# A nanobody against a SnoaL-like domain

The surface this nanobody covers, on a SnoaL-like domain-containing protein from Actinomycetes, consists mainly of a short loop, an exposed strand and the helix that follows. The strand offers backbone hydrogen bonds, while the helix presents small alanines among charged side chains.

Target sequence: MSEFATPRAVFQRLIDGVTARRPDGLPQLYAEDAVVVHPFAHPASRLEGREALRAHFARLETLPVEMKARNVVVHQTADPEVIVAEFEYAGRNTETGRDFVVPNVFVMRVRGGRIVESRDYAHHQAFEEAMA

Starting nanobody: EVQLLESGGGEVQPGGSLRLSCAASGFTGSVYAMSWYRQAPGKQREWVSVILDDGSTYYAESVKGRFTISRDNAKNTLYLQMSSLRAEDTAVYYCVRHNSTLEGGLTVIRPYWGQGTLVTVKP

Modelled complex:
């Protein structure tokens, strides 16, 4: 029987870790050769490998934010490895007091309890405006 | 030809110091981040420290306060100053450059690994 976390459980661990500001365990949610694409970034970006993601999460820790995930809806697709997660990060810039809501849709493949690929359709502009 | 050349490893007594270097050459694009990793015999490779393109630095808890990561942009060289070394710091240390390039309008962040340099802290 499977001893691996489900795609839903791995996704939940990801958003919990990001919002708790505990990045140390986040890279381990990903396969060593995982690929993450941010299609709505300007320009769109592709992070190749767990260690690029480690650097990405370290950069997020420099940001002056408090936030929570809300309105989380996870759709299990016909492929047991693939989910579509809809959610929002809602929070506040702790330096300016500005509130924000950043909608997200992740299309995520999880194999053996680790994310092997993900397309993270985040509303980058909303976040950038909140951090301005 | 891209290249990362680590140096500075060696044998040291507990409490001693070493400075590791990693010289980068042949890269196009820019530095997204540079990191040090280590792998002790029989253990999984573990992250040690990272320096971001804006100069921000981060450390694993096991080395915080004892190791300092830095970069010399003019020499394209990454450093790890290690002090107060302990037996558990014995490992092969690897340099990693996360290179950022524009490929058809897409920002691609891709890792490149050095060959490693051995640090042995005597029991």
């Amino acid at each position: 029987m499977s001893e691996f976390a489900t795609p839903r459980a791995v996704f939940q661990r990801l958003i919990d870790g990001v919002t708790a500001r505990r990045p140390d365990g986040l890279p381990q949610l990903y396969a060593e050769d995982a690929v993450v694409v941010h299609p709505f970034a300007h320009p769109a970006s592709r992070l190749e490998g767990r260690e690029a993601l480690r650097a990405h999460f370290a950069r997020l820790e420099t940001l002056p934010v408090e936030m929570k995930a809300r309105n989380v809806v996870v759709h299990q697709t016909a492929d047991p490895e693939v989910i579509v997660a809809e959610f929002e990060y809602a929070g506040r810039n702790t330096e300016t007091g500005r509130d924000f809501v950043v909608p997200n849709v992740f299309v995520m493949r999880v194999r053996g309890g680790r994310i092997v690929e993900s397309r993270d359709y985040a509303h980058h502009q909303a976040f950038e405006e909140a951090m301005a | 030809e891209v290249q990362l050349l680590e140096s500075g490893g060696g044998e040291v007594q507990p409490g001693g110091s070493l400075r590791l270097s990693c010289a980068a050459s042949g890269f196009t694009g820019s530095v997204y981040a540079m990191s040090w990793y280590r792998q002790a015999p029989g253990k999984q490779r573990e992250w040690v420290s990272v320096i971001l393109d804006d100069g921000s630095t981060y450390y694993a808890e096991s080395v915080k306060g004892r190791f300092t990561i830095s970069r010399d942009n003019a020499k394209n060289t990454l450093y790890l100053q290690m002090s107060s070394l302990r037996a558990e710091d014995t490992a092969v240390y690897y340099c990693v450059r996360h290179n950022s390039t524009l490929e058809g309008g897409l920002t691609v962040i891709r890792p490149y690994w050095g060959q490693g340099t051995l640090v042995t802290v005597k029991p």

Numbering runs sequentially along each chain, without an antibody scheme. All structures and effects here come from computation, not experiment.

At the start, the binder's CDR3 pairs with the backbone of target A44, R46 and E48, while CDR1, CDR2 and part of the framework cover the helix. Each mutant is made from the running best and compared with it.

## The helix face and the strand edge

Is H98F a gain or a loss for binding, in your view? A predicted gain, and it becomes the running best. In CDR3, histidine packs against target E51 and A52 and hydrogen-bonds to the E51 backbone. Phenylalanine gives up that bond, keeps the packing and also reaches target A55. This alanine-rich patch seems to favor nonpolar contact over the hydrogen bond.

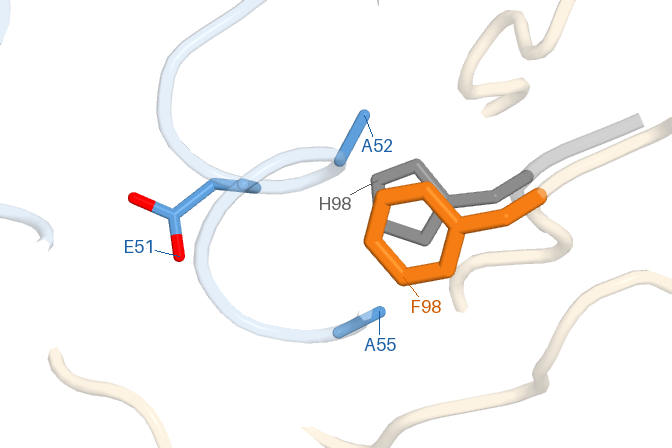
H98F beside target E51, A52 and A55, with the old side chain gray, the new one orange and target residues blue. The close-ups each come from a single predicted structure, whose polar contacts are dashed; the discussion ignores those that don't recur across predictions.

What would you expect A33Y+R110H to do to the strength of binding? Weaken it greatly, the prediction says. Binder A33 in CDR1 only grazes target A55, while R110 in CDR3 forms a salt bridge with target E48. The mutant cannot be placed reliably, so its contacts are unknown. Crowding by tyrosine and loss of the positive charge are both plausible causes.

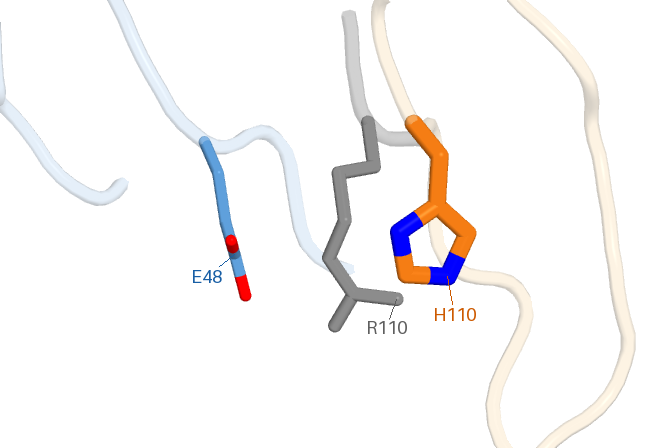
R110H beside target E48.

Does binding get worse or better with Y32G? Far worse, as modelled. In CDR1, Y32 lies against target L47, A55, H56 and R59, spanning strand and helix, and hydrogen-bonds to R59. With glycine, no dependable binding arrangement emerges. Losing the ring probably empties an important space and may also loosen the loop.

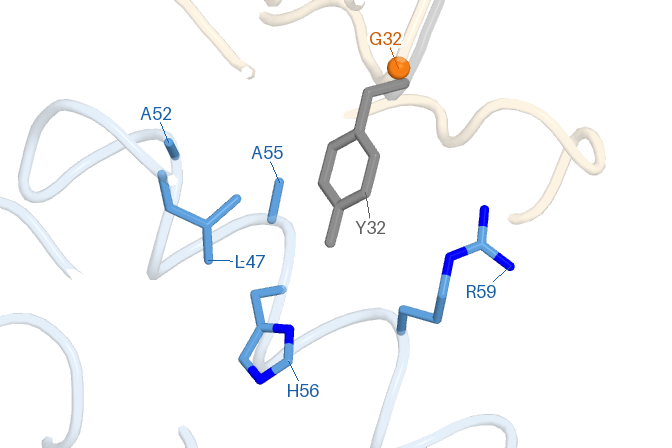
Y32G among target L47, A52, A55, H56 and R59.

I need a binder at least as good as the running best. Does A33F+P111Y clear that bar? No, it is predicted to fall far short. Binder A33 sits close to target A55, and P111 in CDR3 rests on target E48. The mutant yields no trustworthy complex. Either ring may be too bulky, and removing proline may change the shape of CDR3.

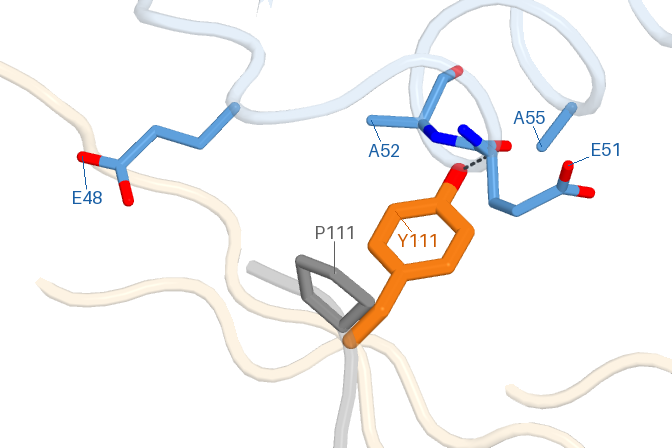
P111Y with target E48, E51, A52 and A55.

## The CDR3 strand and its neighboring loops

Would you call G105S+T107E+I109L a gain or a loss? A large computed loss. Binder position 105 still only brushes target P43 and A44, and positions 107 and 109 keep their backbone bonds to target A44, R46 and E48. Leucine adds contact with target A52 and binder W113 meets target E51, but binder Y32 leaves target L47. These modest shifts do not explain so large a drop.

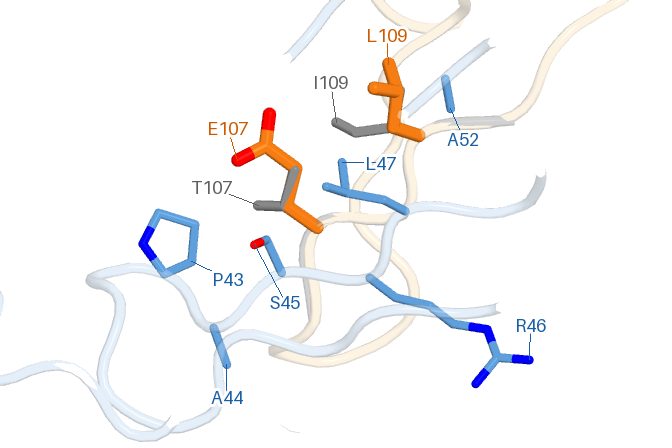
I109L and T107E along target P43 to L47, with A52.

What should Y32E+V108E+I109W do to binding, if anything? It is expected to weaken it severely. In the running best, binder Y32 spans strand and helix, V108 touches target R46 and E48, and I109 lies on target L47. The mutant has no reliable placement. It introduces negative charges and a bulky ring at packing positions, and any of these could be responsible.

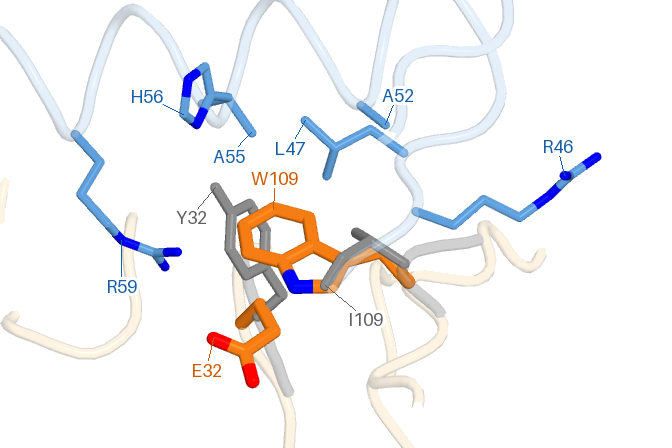
I109W and Y32E with target R46, L47, A52, A55, H56 and R59.

Can you tell whether binding gets worse or better with V50F+L52A+L106Y? Most likely neither, by prediction, so the running best stays. In CDR2, F50 covers target A55, A58 and R59, where valine hardly reached A58, while alanine at 52 nearly lets go of target R59. In CDR3, Y106 trades target R46 for V37. With smaller shifts elsewhere, the gains and losses may cancel.

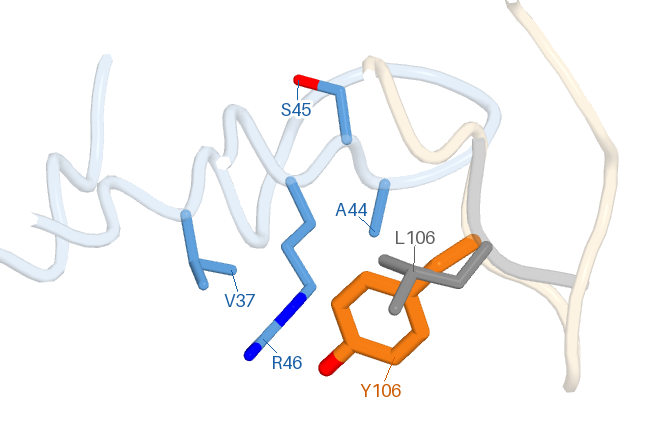
L106Y beside target V37, A44, S45 and R46.

Does A33F+L106W at least match the running best? No, it is computed to fall well below it. Binder L106 lies along target A44, S45 and R46, but the mutant gives no credible complex for comparison. Every mutant with an aromatic ring at binder position 33 shares this fate, which suggests little room near target A55, although that substitution is never made alone.

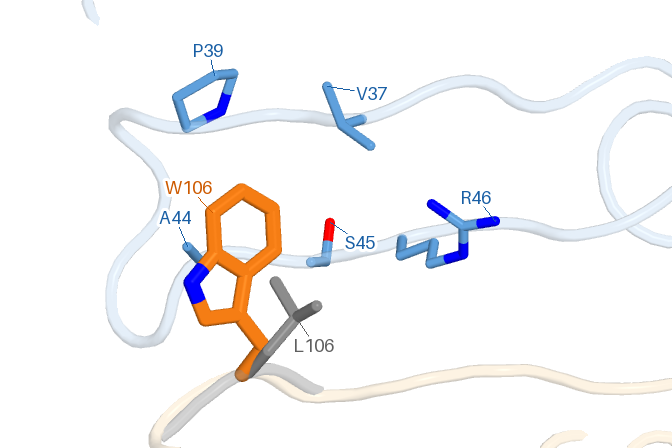
L106W beside target V37, P39, A44, S45 and R46.

Is Y32F+F98Y a gain or a loss, would you say? A large loss, according to the prediction. Without its hydroxyl, binder residue 32 loses its side-chain hydrogen bond to target R59 and its contact with target L47, though its backbone bond remains. Binder Y98 keeps its packing and bonds to the target E51 backbone, and framework Y37 gains a bond to target R54. The cost could lie in removing one hydroxyl, burying the other, or both.

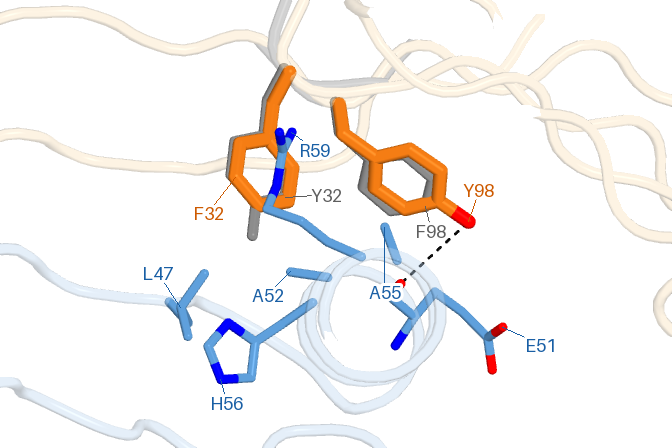
Y32F and F98Y with target L47, E51, A52, A55, H56 and R59.

## Where the target's loop meets its strand

How would you expect L106E+T107L+R110K to affect binding strength? Hardly at all, as computed, and it is not carried forward. Binder E106 covers target A44, S45 and R46 as leucine did, and L107 keeps threonine's backbone bonds and contact with target S45. Binder K110 still touches target E48 but lacks the salt bridge. The substitutions may each be mild, or may offset one another.

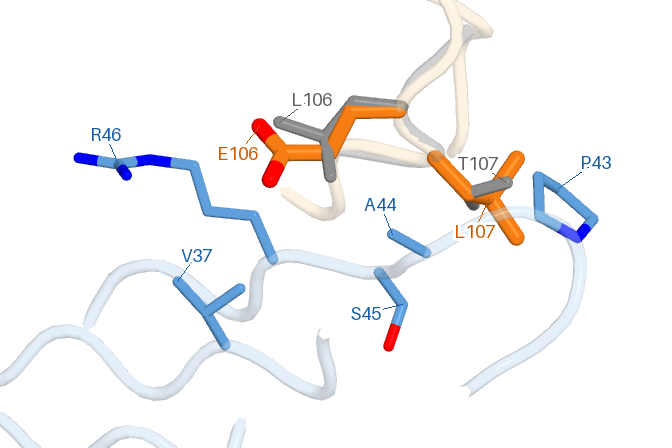
T107L and L106E with target V37 and P43 to R46.

Is binding worse or better with L106E+T107I? Better, by prediction, and this becomes the running best. Binder I107 keeps the backbone pairing and adds packing against target P43. E106 retains leucine's contacts, while binder R110 loses its packing on target E48 but keeps the salt bridge. Isoleucine's branched, nonpolar shape suits both a strand and a proline neighbor, and glutamate may complement target R46, but neither can take sole credit.

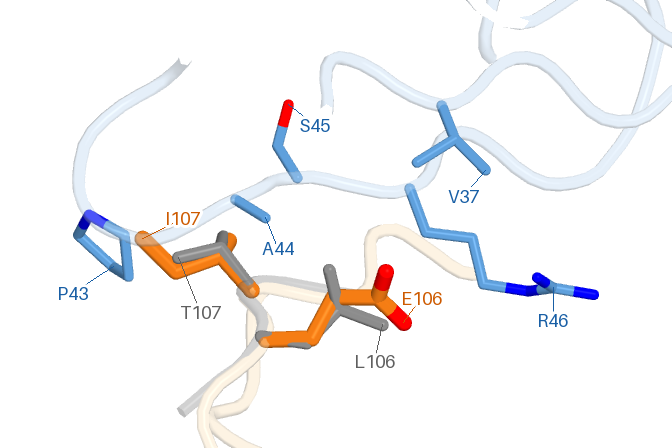
T107I and L106E with target V37 and P43 to R46.

With the running best as the bar, does E106D clear it? No, it is predicted to fall short. Glutamate lies along target A44, S45 and R46, whereas aspartate reaches only A44. Packing on target E48 also passes from binder V108 to R110. Since the charge is unchanged, side-chain length appears to matter here.

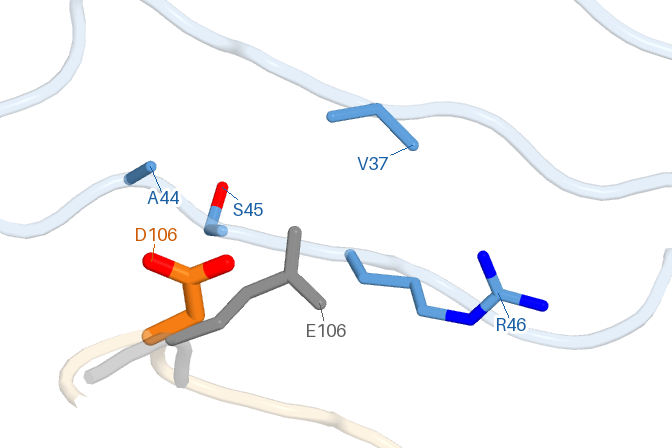
E106D beside target V37, A44, S45 and R46.

## The helix and its borders

Do you see D53E+Y58L+F98V as a gain or a loss? It is a modelled gain, and all three substitutions join the running best. In CDR2, E53 keeps the salt bridge to target R59, while L58 holds target A58 but gives up E61 and T62. Binder V98 retains target A52 and leaves E51, against which binder P111 and W113 now settle.

Elsewhere, binder Y32 loses contact with target L47 and its backbone bond to R59, and binder Y37 loses its bond to target E51. The smaller valine may let its neighbors close in, but the contacts do not clearly explain the gain.

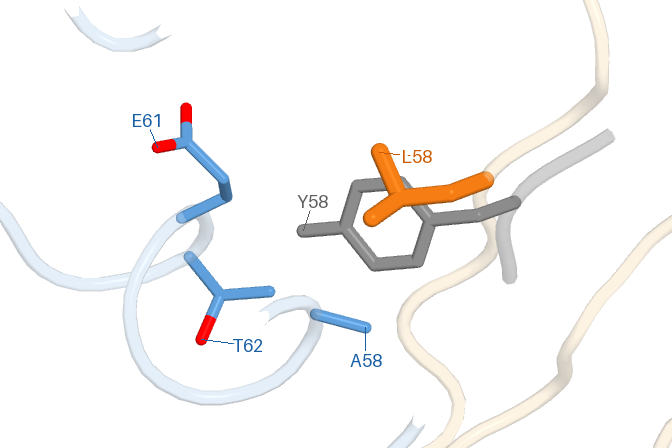
Y58L beside target A58, E61 and T62.

What do you expect R110Q+P111L to do to binding? Weaken it sharply, in the model. Neutral glutamine loses the salt bridge and scarcely reaches target E48. Leucine adds target A52 to proline's contact with E51, while binder W113 loses its hold on E51 and binder Y37 regains its bond there. The missing charge or the loss of proline's rigidity may outweigh the additions.

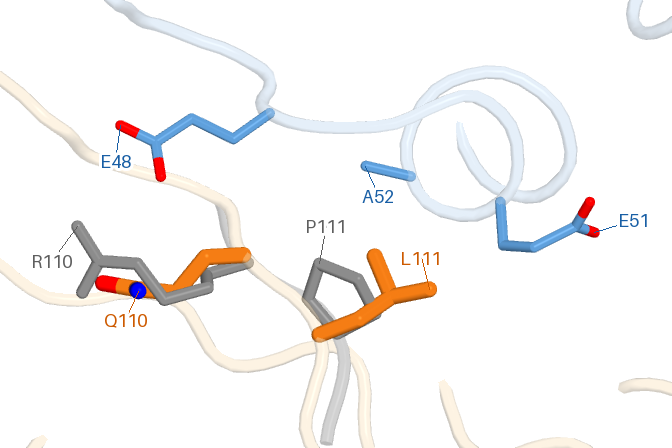
P111L and R110Q with target E48, E51 and A52.

Does Y32D+A33G+R110I make binding worse or better? Much worse, as predicted. Binder D32 forms a salt bridge and a backbone bond with target R59 but loses tyrosine's packing on A55, H56 and R59. Binder G33 makes no lasting contact, and I110 touches target E48 without pairing with its charge. New contacts, including a salt bridge from binder E106 to target R46, apparently cannot make up for what is removed.

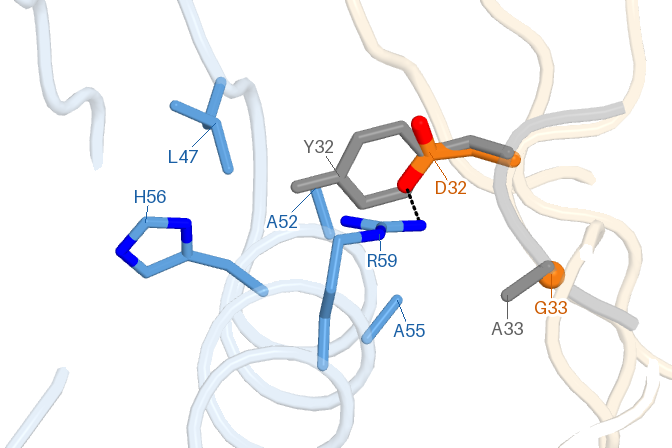
Y32D and A33G with target L47, A52, A55, H56 and R59.

I still need to match the running best. Does V96Y+I107N manage it? No, it misses by a wide predicted margin. Where binder V96 only skims target E51, tyrosine packs against it and bonds to the backbone of E51 and A52. Binder N107 keeps the strand pairing but loses target P43, which binder L102 now touches. Fitting in a large ring or making position 107 polar may be costly, though the contacts leave the cause unsettled.

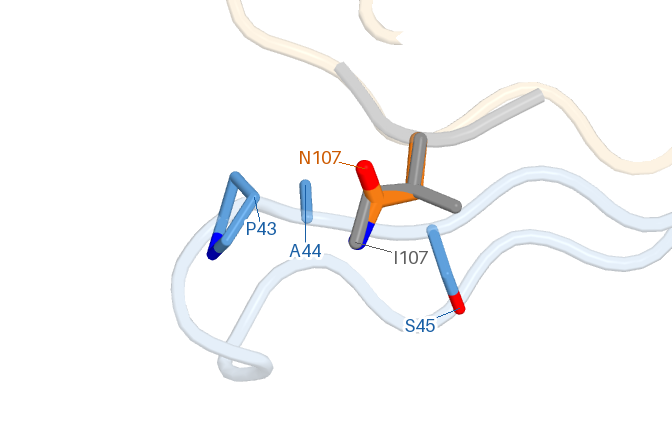
I107N beside target P43, A44 and S45.

## The whole interface

The overall best design carries D53E+Y58L+H98V+L106E+T107I relative to the start. It is predicted to bind far better than the starting nanobody, and its interface is modelled with confidence.

Final sequence: EVQLLESGGGEVQPGGSLRLSCAASGFTGSVYAMSWYRQAPGKQREWVSVILEDGSTLYAESVKGRFTISRDNAKNTLYLQMSSLRAEDTAVYYCVRVNSTLEGGEIVIRPYWGQGTLVTVKP

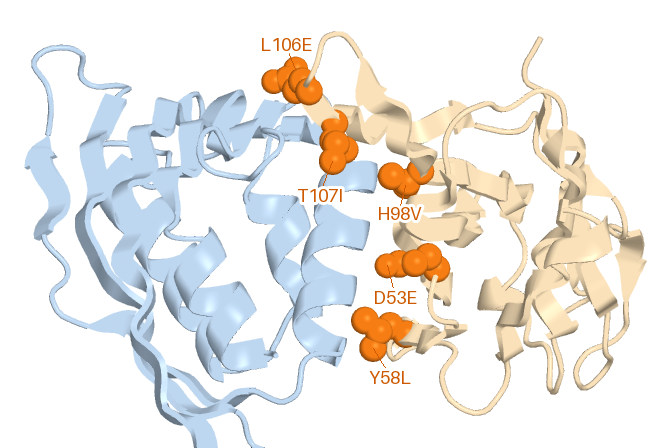
The final complex, with the target pale blue, the binder pale orange and side chains that differ from the start as orange spheres.

Along the target's strand, the predictions favor backbone pairing through binder positions 107 and 109, with isoleucine at both. They prefer glutamate to the shorter aspartate at 106, although leucine and tyrosine also appear tolerated. Arginine at 110 supplies the salt bridge to target E48, and lysine is the only replacement seen in a mutant that holds level.

On the helix, they favor tyrosine at binder position 32, a nonpolar residue at 98 against target A52, and an acidic residue at 53 facing target R59. Binder Y37, R45, P111 and W113 surround target E51, and binder W47 covers target R54.

The predictions argue against replacing binder Y32. Less certainly, because the evidence comes from combined substitutions, they disfavor aromatic rings at 33, larger residues in place of P111, and glutamate or asparagine at 107. Overall, they favor close-fitting side chains around an intact strand pairing, and extra hydrogen bonds alone do not ensure a better design.